# Side-chain changes in a minibinder against bacterial aspartate racemase

Target, a bacterial aspartate racemase or possibly one domain of it: MKTIGLIGGMSWESTVSYYKIVNEVVKQRLGGLHSAKVILYSVDFAEIERMQHDGDWSAAGRLLGDAARALQAAGADFLVSTTFSFFSGLPNSCGRDHHHRSGSRRP

Starting binder, 69 residues: SSLILEIIFFTGGEVHLRLQIYIDKRGIFAAYVKAKGERARWYYNLNMDDVKLKIREFWARVVDWAFND

Predicted structure:
Amino acid sequence: MKTIGLIGGMSWESTVSYYKIVNEVVKQRLGGLHSAKVILYSVDFAEIERMQHDGDWSAAGRLLGDAARALQAAGADFLVSTTFSFFSGLPNSCGRDHHHRSGSRRP
Amino acid sequence: SSLILEIIFFTGGEVHLRLQIYIDKRGIFAAYVKAKGERARWYYNLNMDDVKLKIREFWARVVDWAFND
């Protein structure tokens, strides 16, 4: 099984649920004591929430990019990122490369 | 409606699977699912159990990828 790099902490409560679900799916597939290979980078939600509140998408992108690089350096084979949003509308970040939302964003 | 959850699966710098969950003013959910190479799908009029199933289905596809050689 490949190793999952999980960017979590947005929120930590939801991340616990995702960790449980991914392990349950692996156990259903393989049975016995099998579990997922997971490396978790759990961000400080207060920092991300502040950046979102302030619209500082540059800082959010740098923080999440650093998390992604740390996971890759630790041996993650691929990444899964999760976020909760408490504001109306779609999250947005700007073009090129900046973001937890890739490609082309945003409402 | 408002976006309340986004889960994104990346490989090779690309988005392979994206799940978004929305809620409207009545508290009714919708889900958006987009996989690489497939048409985007919208699912409307979802309750919380339907949302939980979409999240579990997302993780099932991630795990399938993790076992794919």

The site has two adjoining parts. The binder's first strand pairs with a target strand through backbone hydrogen bonds to target L79, S81 and T83. The binder's helix lies across a largely hydrophobic face that includes target Y18, I21, V22, V25, V26, F78 and V80, with the target's charged K2, E24 and R29 around the rim.

Every structure and binding outcome here is predicted by computation, and none is measured. Each round compares a variant with the parent, meaning the best design up to that point.

## Round 1: D64->K

D64, on the binder's helix, forms a salt bridge with target R29, and lysine reverses its charge. The variant's affinity is estimated to be close to the parent's, and the change is not kept. K64 only grazes R29, and the binder shifts position. The salt bridge appears to contribute little.

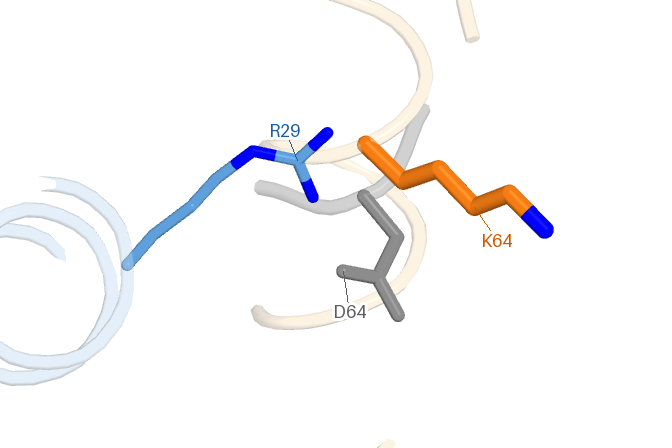
Binder D64->K beside target R29, with the old side chain in gray, the new one in orange and the target in blue. Here and below, any dashes link polar atoms that lie close in one sampled model; the text counts only contacts that most of the models share.

## Round 2: R18->P

R18 sits in the binder's second strand and has no consistent contact with the target. With proline here, recognition is predicted to deteriorate sharply, so R18 stays. The variant cannot be placed on the target with any confidence. Proline lacks a backbone NH and fits poorly in a sheet, so the likely cause is damage to the binder's own fold.

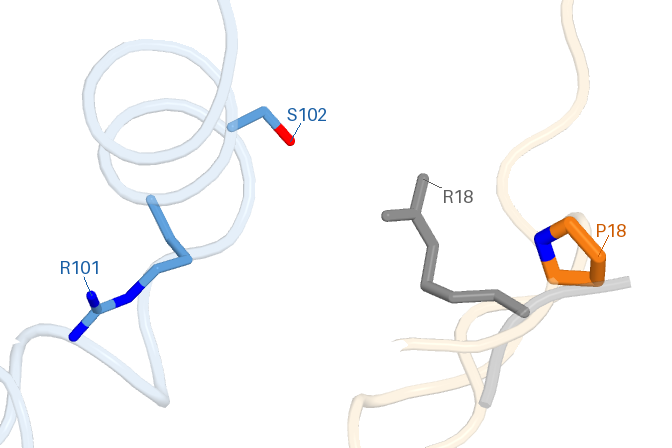
Binder R18->P, shown with target R101 and S102.

## Round 3: D64->E

This change lengthens the binder's acidic partner for target R29 by one carbon. It likely leaves complex formation unaffected, and the parent stands. E64 keeps the salt bridge, while binder F58 loses its contact with target V80. With aspartate, glutamate and lysine ranking alike, position 64 seems indifferent to charge.

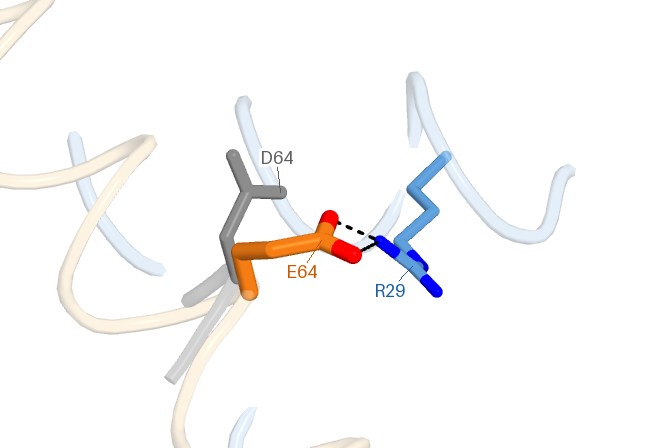
Binder D64->E beside target R29.

## Round 4: W59->M

Methionine replaces the binder's helical W59, which rests against target L6, Y18, I21, V22 and V80. Predicted affinity is about maintained, and W59 stays. M59 reaches only target Y18 and I21. Binder R56 gains contact with target I21, and binder F58 loses target V80. A flexible hydrophobic chain may cover enough of this patch to stand in for the larger ring.

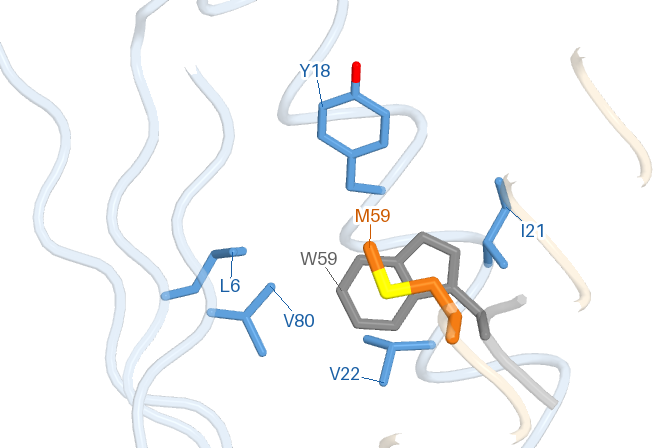
Binder W59->M among target L6, Y18, I21, V22 and V80.

## Round 5: D69->N

The binder's last residue, D69, only brushes target K2, and the change turns its acid into a neutral amide. By the model's reckoning, the variant is a stronger binder, and it becomes the parent.

N69 hydrogen-bonds to target K2 through its backbone, while binder N68 gives up a similar bond. The binder resettles, bringing its Y44 against target R106 and its R56 against target I21, and drawing its V62 off target V80. The gain may come from this new seating, since removing an acid near a lysine offers no obvious electrostatic benefit.

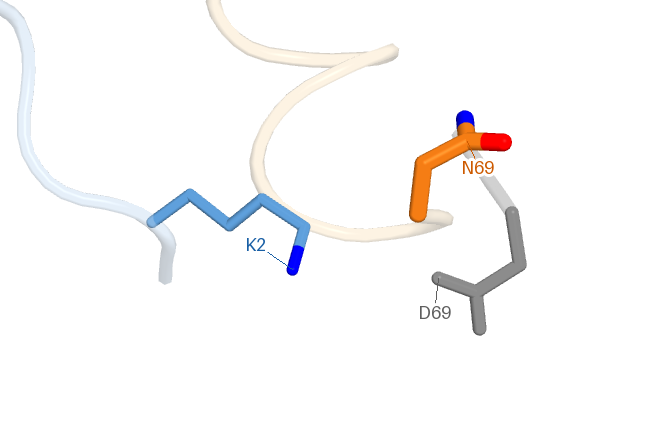
Binder D69->N beside target K2.

## Round 6: Y44->L

Y44, in a binder loop, lies against target S104 and R106. The leucine variant's estimated affinity is close to the parent's, and Y44 is retained. L44 touches only R106, the pose moves, and binder E6 loses one of its two hydrogen bonds to target T83. The aromatic ring seems dispensable against this target loop.

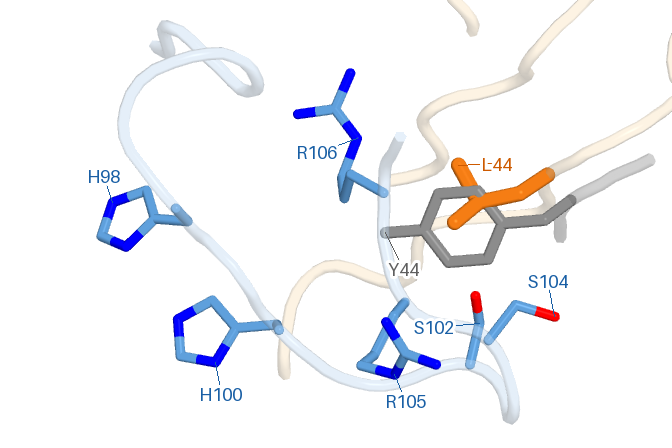
Binder Y44->L with target H98, H100, S102, S104, R105 and R106.

## Round 7: F10->V and N45->K

In the binder's first strand, F10 meets target L79 through both a backbone hydrogen bond and its ring. Binder N45, in a loop, has no lasting target contact. Together the changes likely disfavor complex formation, and both are dropped.

V10 keeps the backbone bond but loses the packing, and K45 makes no stable contact either. Binder V62 regains target V80, while binder E6 loses its second bond to target T83. Valine may be too short to cover L79, although its effect cannot be separated from that of the lysine.

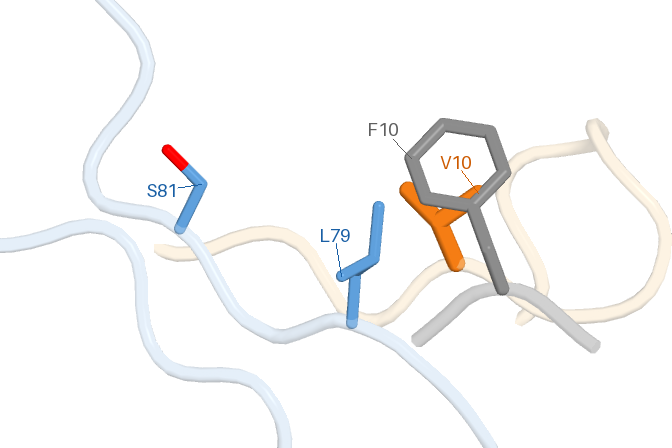
Binder F10->V beside target L79 and S81.

## Round 8: A66->Q

A66, near the end of the binder's helix, nestles against target M1 and F78 and shares a backbone hydrogen bond with target K2. With glutamine, computed affinity holds roughly level, and the parent is unchanged. Q66 contacts target M1 and K2 and hydrogen-bonds to the K2 backbone. The binder shifts, and its Y44 leaves target R106. The new interactions may simply offset the lost ones, including the packing against target F78.

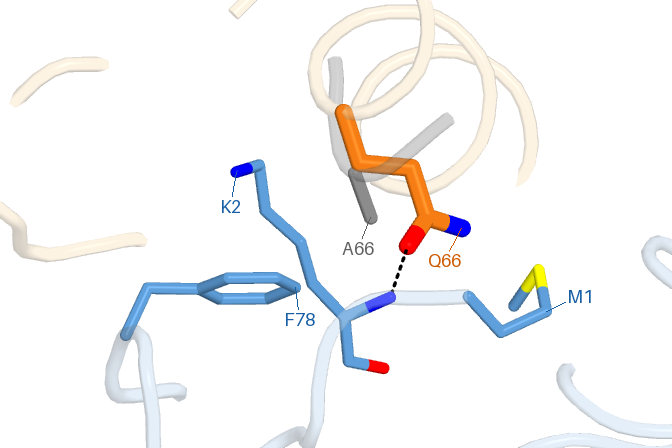
Binder A66->Q with target M1, K2 and F78.

## Round 9: I55->E and A66->I

Both changes are on the binder's helix, where I55 touches target Y18 and A66 meets target M1, K2 and F78. The model rates the variant about as good a binder as the parent, and neither change is carried forward.

E55 still lies against target Y18 and adds a hydrogen bond to it, as suits a tyrosine with both a ring and a hydroxyl. I66 contacts target K2, I4 and F78 but lacks the backbone bond. In the altered pose, binder E6 loses its second bond to target T83, and binder Y44 leaves target R106. Both changes may be tolerated, or their effects may cancel.

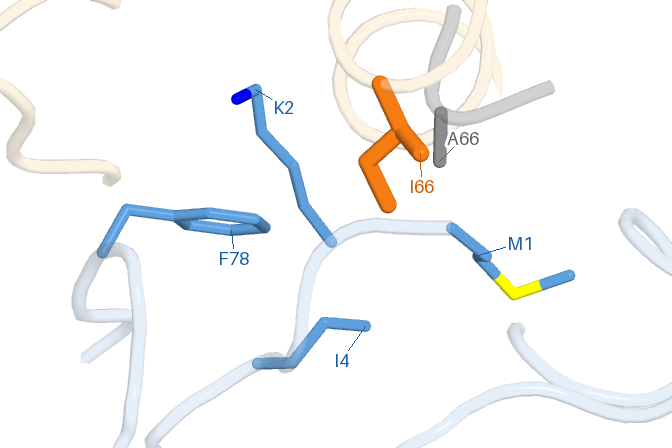
Binder A66->I with target M1, K2, I4 and F78.

## Round 10: E6->I and V63->L

E6, in the binder's first strand, makes two hydrogen bonds to target T83, and V63 on its helix sits against target V25 and V26. The variant's affinity is estimated to be lower than the parent's, so it is set aside.

I6 keeps only the bond between backbones, and L63 touches the same two valines. The binder moves: its L5 picks up target Y18, its W59 trades target Y18 for target I4, and its A66 leaves target M1 and rests on target K2 without the backbone bond. The longer leucine may displace the helix, but losing the glutamate could equally be responsible.

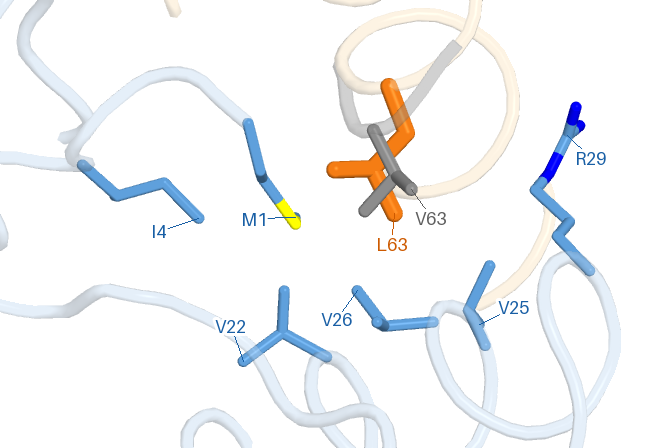
Binder V63->L with target M1, I4, V22, V25, V26 and R29.

## Round 11: Y32->N and A66->W

Y32, in the binder's third strand, has no regular target partner, while binder A66 fits against target M1, K2 and F78. Should both changes be made, recognition is expected to deteriorate greatly, and neither is kept.

N32 also has no regular partner. W66 spreads over target M1, K2, I4, V26, A36 and F78, but the pose changes and the backbone bond to K2 disappears. Binder F67 loses target M1, and binder E6 loses its second bond to target T83. Despite its many contacts, tryptophan may wedge the helix out of place. Asparagine, a poor strand former, may also weaken the binder's sheet.

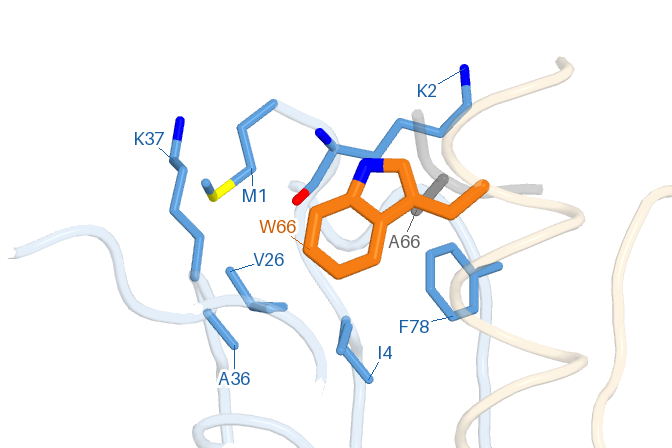
Binder A66->W among target M1, K2, I4, V26, A36, K37 and F78.

## Round 12: E6->Y

Binder E6, with its two hydrogen bonds to target T83, now changes alone. Tyrosine likely disfavors complex formation, and E6 stays. The binder shifts, and Y6 retains only the bond between backbones.

Both variants that put a less polar residue here rank lower, which suggests a preference for glutamate. The contacts do not fully explain it, because the second bond also disappears in rounds 6 and 9 at no evident cost.

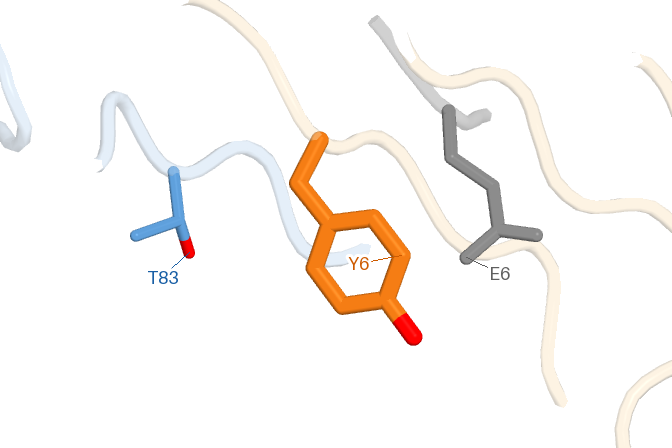
Binder E6->Y beside target T83.

## Round 13: F10->Y and T11->V

These are neighbors in the binder's first strand: F10 pairs with and leans on target L79, and T11 skims target D77 and F78. Predicted affinity increases, and the double variant becomes the parent.

Y10 preserves both interactions with L79, and V11 only skims F78, so the contacts offer no clear explanation. Valine may stabilize the pairing strand, and tyrosine may suit a partly exposed position while keeping the ring. Neither change can be credited alone.

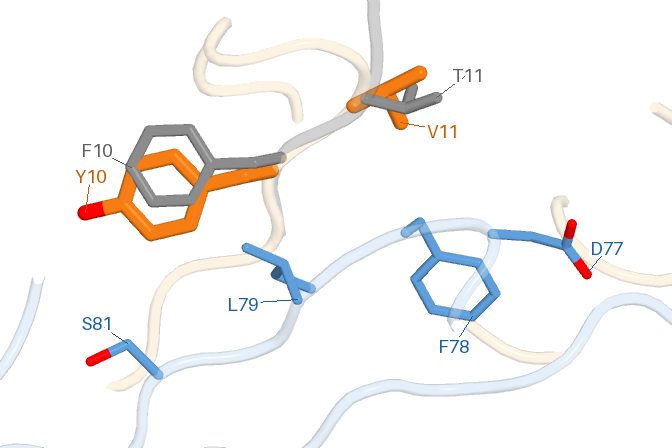
Binder F10->Y and T11->V with target D77, F78, L79 and S81.

## Round 14: Y32->H

Histidine replaces binder Y32, the third-strand residue with no persistent target contact. The variant is modelled to bind about as well as the parent, which stands. H32 likewise stays out of steady contact, and binder R56 loses its packing against target V25. Position 32 seems to accept another ring, though this does not settle what asparagine does in round 11.

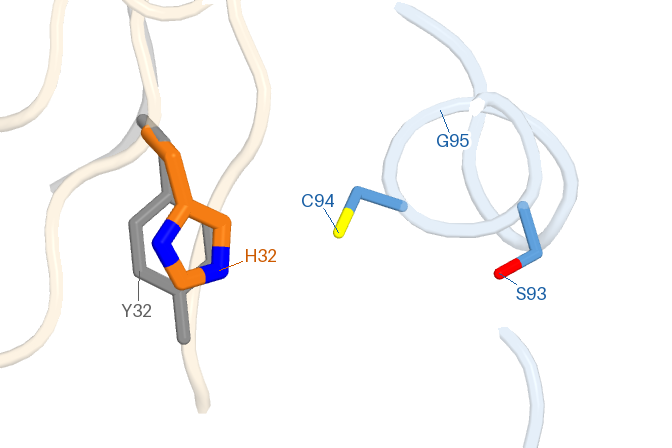
Binder Y32->H, shown with target S93, C94 and G95.

## Round 15: F67->I

F67, at the end of the binder's helix, contacts target M1, V26, R29 and L30. The isoleucine variant's affinity is estimated to be higher, and it becomes the parent.

I67 touches only target R29 and L30, the pose adjusts, and binder R56 loses target V25. Reduced contact does not itself explain a gain. One possibility is that a smaller hydrophobic side chain lets the helix end settle with less strain.

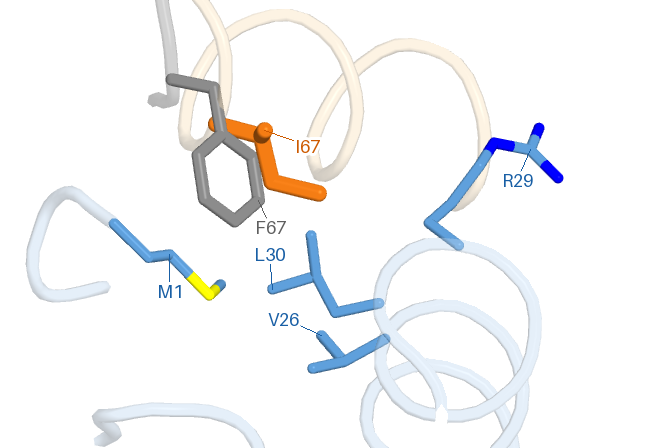
Binder F67->I with target M1, V26, R29 and L30.

## Round 16: I23->K and R56->F

I23, in the binder's second strand, has no stable target contact, and R56 on its helix forms a salt bridge with target E24. With both changes, recognition is predicted to continue much as before, and neither is adopted.

K23 finds no steady partner. F56 exchanges the salt bridge for packing against target I21 and V25, and a shift brings binder W42 onto target P107. Hydrophobic contact may compensate for the lost charge pair, although the effect of K23 is not isolated.

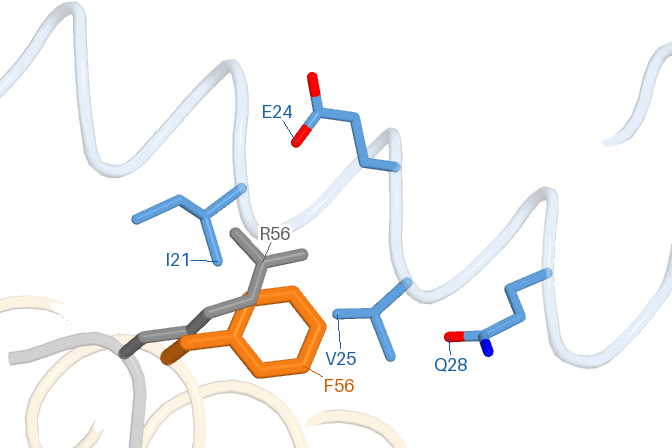
Binder R56->F with target I21, E24, V25 and Q28.

## Round 17: N69->G

Binder N69 hydrogen-bonds through its backbone to target K2, and glycine removes its side chain. The change likely leaves complex formation unaffected, so N69 stays. G69 keeps the bond. Binder V62 gains target V80 and binder I67 gains target M1, while binder W65 loses target K2. Since glycine serves about as well, the benefit in round 5 may owe more to removing aspartate than to adding an amide.

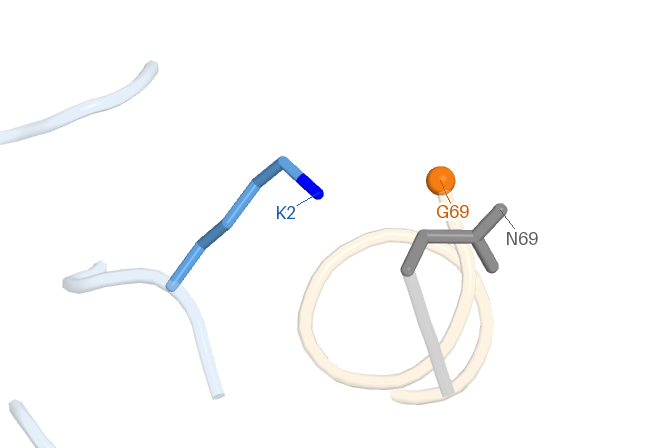
Binder N69->G beside target K2.

## The design with F10->Y, T11->V, F67->I and D69->N

The best design overall is the round 15 variant: SSLILEIIFYVGGEVHLRLQIYIDKRGIFAAYVKAKGERARWYYNLNMDDVKLKIREFWARVVDWAINN

It ranks far above the start in predicted binding, and its interface is modelled with confidence. Beyond the main strand and helix contacts, binder I4, W42 and Y44 rest against target F86, S104 and P107 respectively, and binder Q20 hydrogen-bonds to target R101.

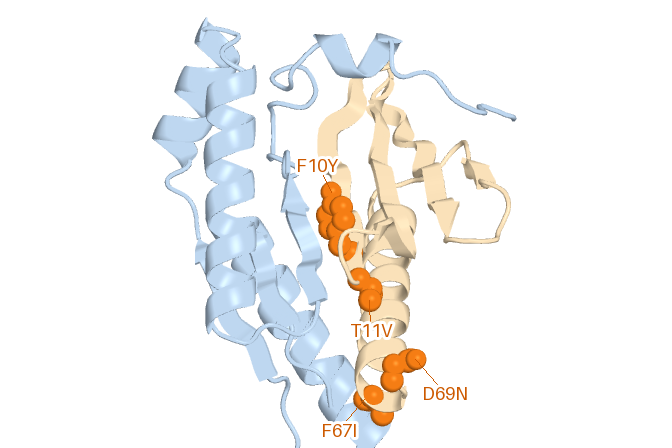
The whole final complex, with the target in pale blue, the binder in pale orange and the side chains that differ from the start as orange spheres.

## What this target wants from a binder

The predictions favor a strand whose positions 6, 8 and 10 pair with the backbone of target T83, S81 and L79, with hydrophobic binder I7 and F9 packing alongside. The preferred strand has glutamate at 6 and an aromatic ring at 10, best as Y10 together with V11.

On the binder's helix, I55, F58, W59, V62, V63 and W65 cover the target's hydrophobic face, and methionine is tolerated at 59. Alanine suffices at 66, isoleucine is favored over phenylalanine at 67, and a neutral residue is favored over aspartate at 69, where the backbone engages target K2. The salt bridges from binder positions 56 and 64 appear replaceable.

The predictions argue against proline at binder position 18 and tyrosine at 6. Valine at 10, isoleucine at 6, leucine at 63, asparagine at 32, lysine at 45 and tryptophan at 66 call for caution, though each is seen only in a paired change. Overall, they favor an intact sheet and a comfortably seated helix over extra bulk at the helix end.